# Antibody Fv mutants against phenylalanine-4-hydroxylase

The target is phenylalanine-4-hydroxylase from Gammaproteobacteria: MLTNPSFAEFTATYGRLGLNATPKERVYLARLYWMTVEFGLVDTAEGRRIYGGGIISSPKETLHALSDTPLHAPFDPMDALRTPYRIDILQPLYYVLDSLETLHELSERDIMGMVHEAMELGLFEPRFPPKPKPTEAASA

The starting Fv, numbered sequentially along each chain: VH: QVQLVQSGAEVKKPGASVKVSCKASGYTFTHLRLSWVRQAPGQGLEWMGWIKAYGGRTNYAQKLQGRVTMTTDTSTSTAYMELRSLRSDDTAVYYCARSHPKSPMSLDLWGRGTLVTVSS VL: DIQMTQSPSSVSASVGDRVTITCRASQGDYNDLAWYQQKPGKAPKLLIYAASNLQSGVPSRFSGSGSGTDFTLTISSLQPEDFATYYCQQGLRYSATFGGGTKVEIK

Every structure here, and every verdict on whether binding rises, falls or holds, is computed rather than measured.

## 1. Light-chain N53->D

N53, in CDR-L2, hydrogen-bonds to E125 in a target loop. Is this mutant worse at binding than the starting design?

Prediction: Yes, it is worse, so the starting design remains the current lead. Aspartate puts a negative charge beside target E125, probably trading a hydrogen bond for repulsion.

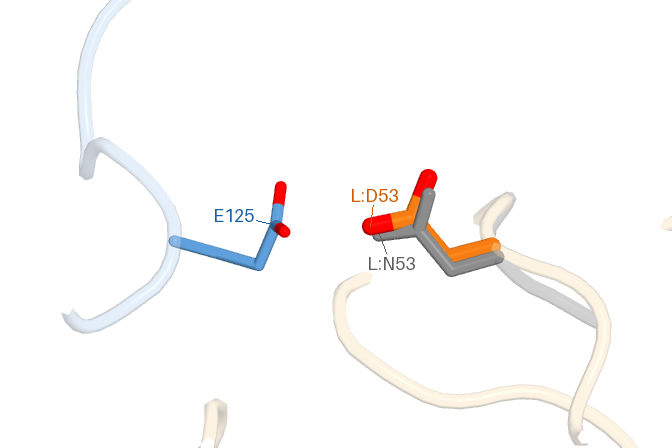
Light-chain N53->D beside target E125, with the old side chain gray, the new one orange and the target blue. Dashes in these pictures mark polar contacts in a single prediction; only those that persist from model to model count as bonds in the text.

## 2. Light-chain Y49->P and Y94->A

Framework Y49 grazes target E125, while Y94 in CDR-L3 rests on target L71 and A73. Should I expect these mutations to boost binding?

Prediction: No, expect a large decline; both are dropped. A94 only brushes target H72, and P49 and its neighbor A50 lose touch with target E125. Lost hydrophobic packing and a proline-strained framework could both contribute.

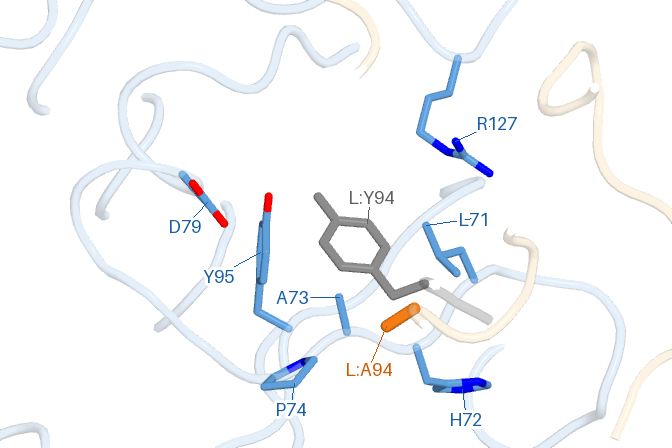
Light-chain Y94->A near target L71, H72 and A73.

## 3. Light-chain Y30->S, N31->V and S95->R

In CDR-L1, Y30 lies against target R127, F128 and P129, and N31 hydrogen-bonds to the target P126 backbone. S95 in CDR-L3 has no lasting contact. Is binding tighter, looser or the same?

Prediction: Looser, so none is kept. V31 packs against target E125 and R127, but S30 and R95 find no steady partner, and light-chain D32 and Y94 lose some packing. Removing the broad Y30 ring is a plausible cause, though it is not tested alone.

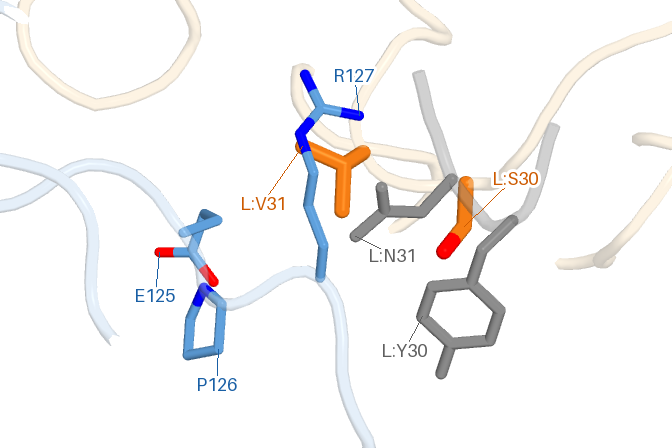
Light-chain N31->V and Y30->S near target E125, P126 and R127, with the old binder overlaid on the new pose.

## 4. Heavy-chain Y54->S

Y54, in CDR-H2, hydrogen-bonds to target R109. Is this mutant expected to keep, gain or lose binding?

Prediction: Likely to keep it, and the current lead stands. Serine makes no steady contact, while light-chain Y94 picks up target P74. The bond to R109 appears dispensable.

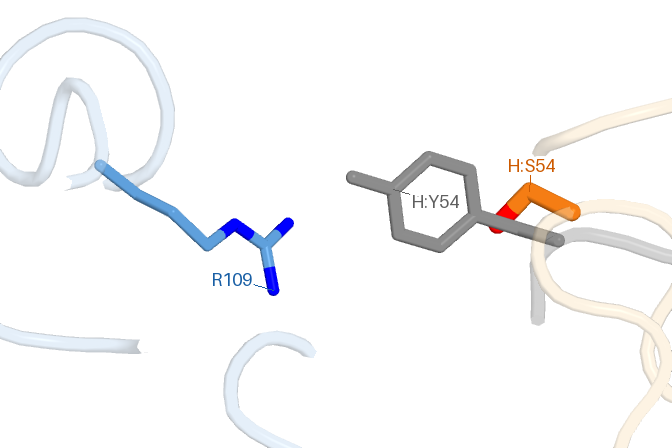
Heavy-chain Y54->S near target R109.

## 5. Heavy-chain P104->I, light-chain N31->F and A50->N

P104 in CDR-H3 packs against target F124, N31 bonds to the target P126 backbone, and A50 in CDR-L2 sits against target E125. Is this mutant a worse binder than the current lead?

Prediction: Yes, far worse, and it is discarded. I104 and N50 keep the old partners, and F31 meets target R127. However, light-chain D29 and Y30 lose their hold on R127, and heavy-chain R57 leaves target P74. The larger side chains may crowd the target loop.

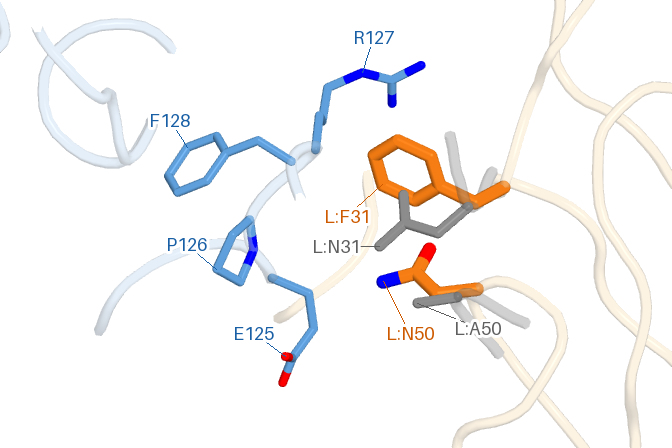
Light-chain N31->F and A50->N along target E125, P126, R127 and F128.

## 6. Heavy-chain H31->Y and R33->K

In CDR-H1, H31 packs against target M78 and E117 and hydrogen-bonds to the latter, while R33 forms a salt bridge with target D79. Should I expect stronger binding?

Prediction: No, expect a decline; neither mutation stays. Y31 reproduces the histidine's contacts, but K33 fails to engage D79. That loss is the likelier culprit, suggesting that positive charge alone is not enough here.

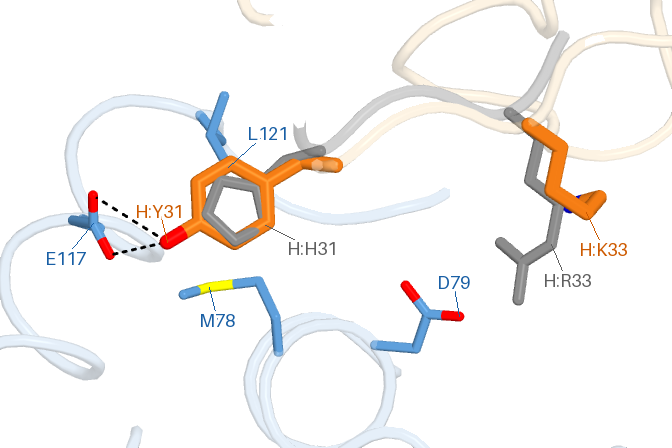
Heavy-chain H31->Y and R33->K near target M78, D79 and E117.

## 7. Heavy-chain Y54->F and light-chain Y49->P

Y54 bonds to target R109, and Y49 lightly touches target E125. What is the verdict on binding: tighter, looser or the same?

Prediction: Looser, leaving the current lead unchanged. Neither new residue holds a target contact. Since serine at heavy-chain 54 is tolerated without the R109 bond, suspicion falls on the framework proline, shared with mutant 2.

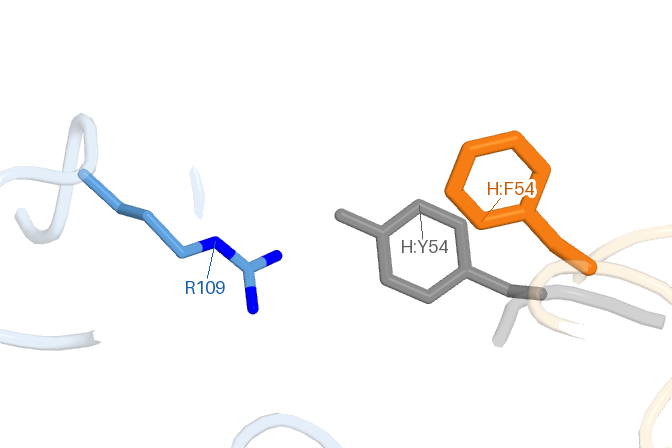
Heavy-chain Y54->F near target R109.

## 8. Light-chain N53->K and R93->K

N53 hydrogen-bonds to target E125, and R93 in CDR-L3 skims target D68 and L71. Would this mutant keep, gain or lose binding?

Prediction: Likely to gain binding, and it becomes the current lead. K53 lies against E125, while K93 only grazes L71. A positive charge near E125 would fit with aspartate's poor showing, but no salt bridge appears and neither mutation is isolated.

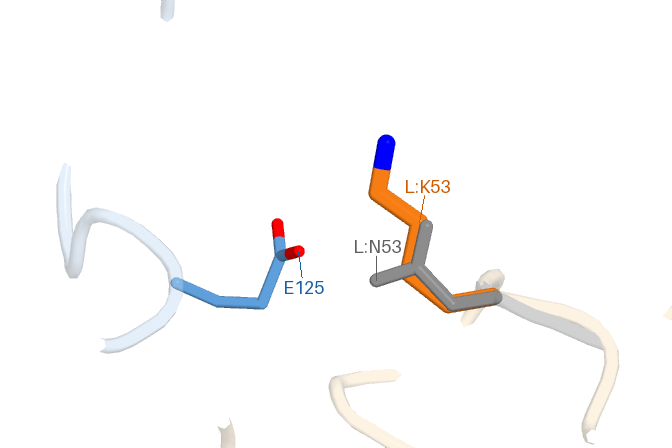
Light-chain N53->K beside target E125.

## 9. Light-chain N31->E and L92->F

N31 bonds to the target P126 backbone, and L92 in CDR-L3 brushes target L71. Does this mutant bind less well than the current lead?

Prediction: Yes, it is worse and is set aside. E31 has no steady partner, F92 still only brushes L71, and light-chain D32 loses its packing against target R127. Another acid near target E125 may be unwelcome.

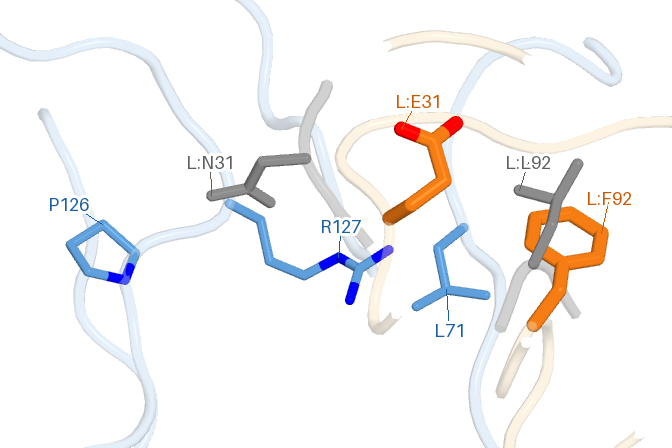
Light-chain N31->E and L92->F with target L71, P126 and R127.

## 10. Light-chain D32->E and Y94->G

D32 in CDR-L1 packs and forms a salt bridge with target R127, while Y94 covers target L71, A73 and P74. Should I expect a boost in binding?

Prediction: No, expect a steep decline; both are rejected. E32 preserves the R127 contacts, but G94 hardly reaches L71. Heavy-chain K52 stops packing against target D76, and heavy-chain Y54 leaves target R109. As with alanine, stripping the side chain from light-chain 94 probably uncovers a hydrophobic patch.

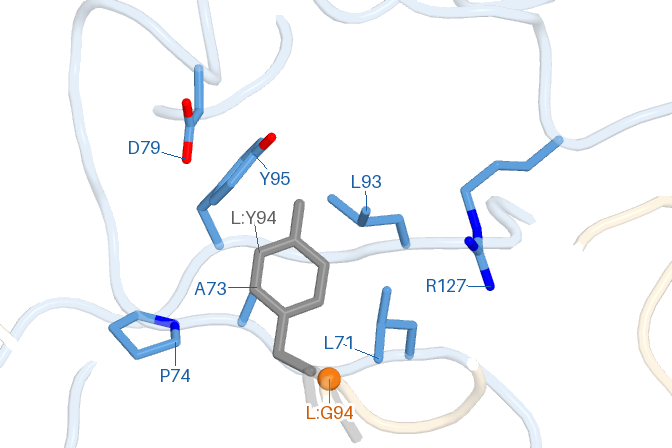
Light-chain Y94->G near target L71, A73 and P74.

## 11. Heavy-chain R33->Y

R33 forms a salt bridge with D79 on a target helix. Tighter, looser or the same binding?

Prediction: Tighter, making this the current lead. Y33 hydrogen-bonds to D79. Arginine and tyrosine both engage this aspartate where lysine does not, so reach and geometry seem to matter more than charge, and the rigid ring may hold its hydroxyl in place.

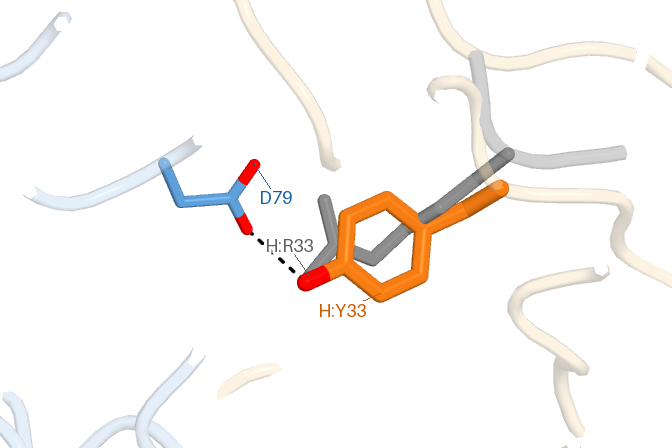
Heavy-chain R33->Y beside target D79.

## 12. Heavy-chain K52->Y and light-chain D32->E

K52 in CDR-H2 packs against target D76 and forms salt bridges with it and target D79. D32 pairs with target R127. Is binding expected to hold, rise or fall?

Prediction: Likely to fall sharply, so neither is carried forward. Y52 packs against and hydrogen-bonds to D76, but the lysine's salt bridges vanish, as does the one between heavy-chain R57 and target D98. This acidic patch probably needs a cation. E32 keeps its contacts, yet shares in another large drop and cannot be cleared.

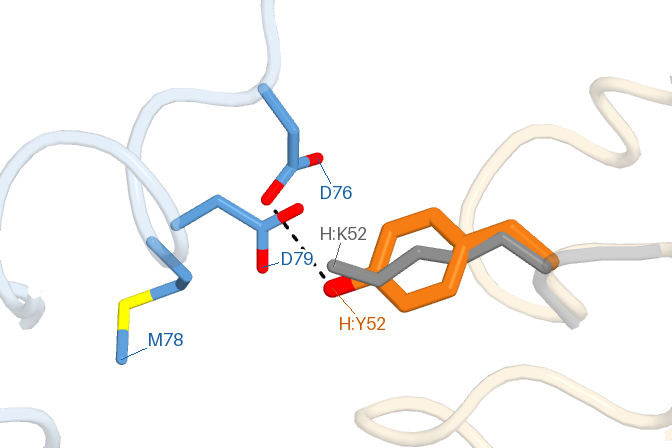
Heavy-chain K52->Y near target D76, M78 and D79.

## 13. Heavy-chain G55->K, light-chain N31->V and Y94->L

G55 in CDR-H2 has no steady contact, N31 bonds to the target P126 backbone, and Y94 covers target L71, A73 and P74. Is this mutant worse at binding than the current lead?

Prediction: No, it is better and takes over as the current lead. K55 forms a salt bridge with target E105, V31 packs against target R127, and L94 still covers L71 and A73. Heavy-chain Y54 shifts from target R109 to D76 and P77. The new charge pair is an appealing explanation, but the credit cannot be divided.

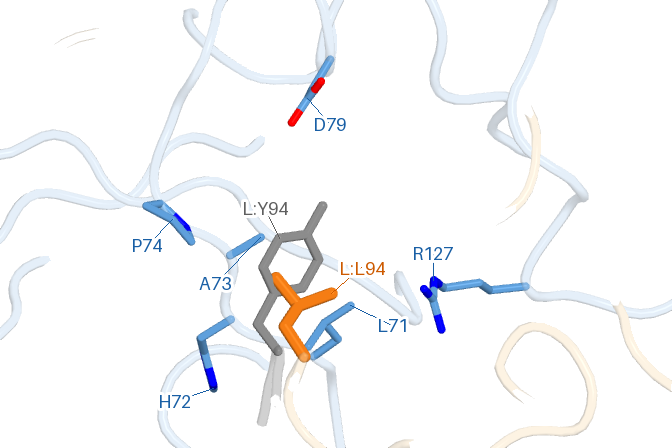
Light-chain Y94->L near target L71, A73 and P74.

## 14. Heavy-chain H31->Y and K55->Y, light-chain L94->F

H31 packs against target M78 and E117 and bonds to E117, K55 pairs with target E105, and L94 rests on target L71 and A73. Should I expect improved binding?

Prediction: No, expect a large decline; all are dropped. Y31 packs as before but lacks the hydrogen bond, and Y55 gives up the salt bridge to lie on target F75, P77 and T102. F94 keeps the leucine's partners. The lost polar contacts may outweigh the added packing, even though light-chain K53 now forms a salt bridge with target E125.

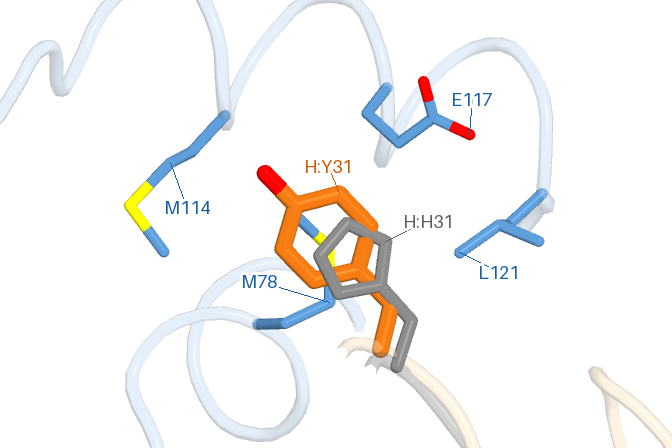
Heavy-chain H31->Y near target M78 and E117.

## 15. Heavy-chain P101->V

The backbone of P101, in CDR-H3, hydrogen-bonds to target R82. What is the verdict: tighter, looser or the same?

Prediction: About the same, so proline stays. Valine keeps the bond and adds packing against target L121, to no evident benefit. A backbone contact plausibly tolerates either side chain.

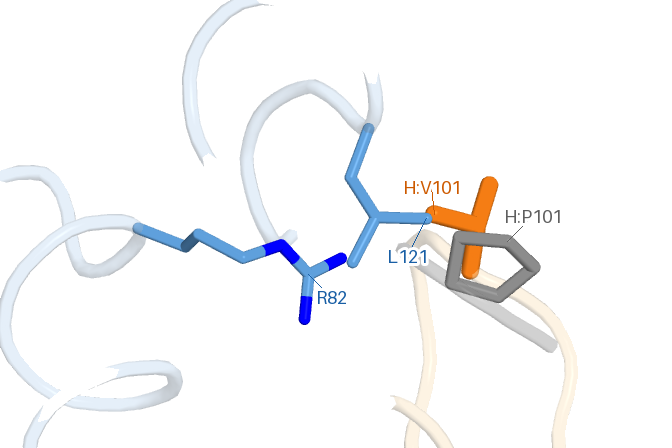
Heavy-chain P101->V with target R82 and L121.

## 16. Heavy-chain R57->Y and light-chain L94->Y

R57 in CDR-H2 packs against target P74 and forms a salt bridge with target D98, while L94 covers target L71 and A73. Is this mutant expected to keep, gain or lose binding?

Prediction: Likely to keep it, and the current lead stands. Y57 retains P74 and hydrogen-bonds to D98, and Y94 covers the same patch as leucine. Heavy-chain H31 loses its bond to target E117. Both mutated positions seem to accept substitutes that serve the same partners, though offsetting effects are possible.

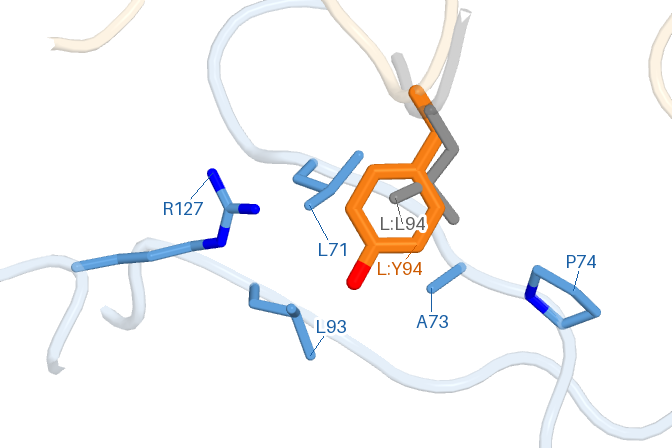
Light-chain L94->Y near target L71, A73 and P74.

## What does this target want from a binder?

The best design is mutant 13, predicted to bind far better than the start. It carries heavy-chain R33->Y and G55->K, with light-chain N31->V, N53->K, R93->K and Y94->L.

Its sequence: VH: QVQLVQSGAEVKKPGASVKVSCKASGYTFTHLYLSWVRQAPGQGLEWMGWIKAYKGRTNYAQKLQGRVTMTTDTSTSTAYMELRSLRSDDTAVYYCARSHPKSPMSLDLWGRGTLVTVSS VL: DIQMTQSPSSVSASVGDRVTITCRASQGDYVDLAWYQQKPGKAPKLLIYAASKLQSGVPSRFSGSGSGTDFTLTISSLQPEDFATYYCQQGLKLSATFGGGTKVEIK

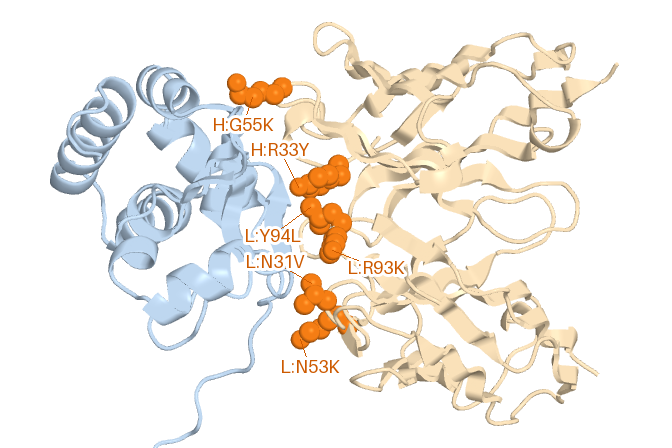
The final complex, with the target pale blue, the binder pale orange and the side chains that differ from the start as orange spheres.

The predictions favor a heavy chain that answers the target's acidic residues: K52 for D76 and D79, K55 for E105, Y33 for D79, H31 for E117, and arginine or tyrosine at 57 for D98. CDR-H3 adds backbone bonds to target R82 and E125, and packs P104 against target F124. Heavy-chain 54 and 101 look more forgiving.

On the light chain, they favor leucine or tyrosine at 94 over target L71 and A73, aspartates at 29 and 32 for target R127, Y30 and V31 along that same loop, and lysine at 53 near target E125.

They disfavor an acid at light-chain 53. On the less certain evidence of combined mutations, they also argue against an acid at light-chain 31, proline at light-chain 49, tiny side chains at light-chain 30 or 94, and replacing the lysines at heavy-chain 52 or 55 with tyrosine.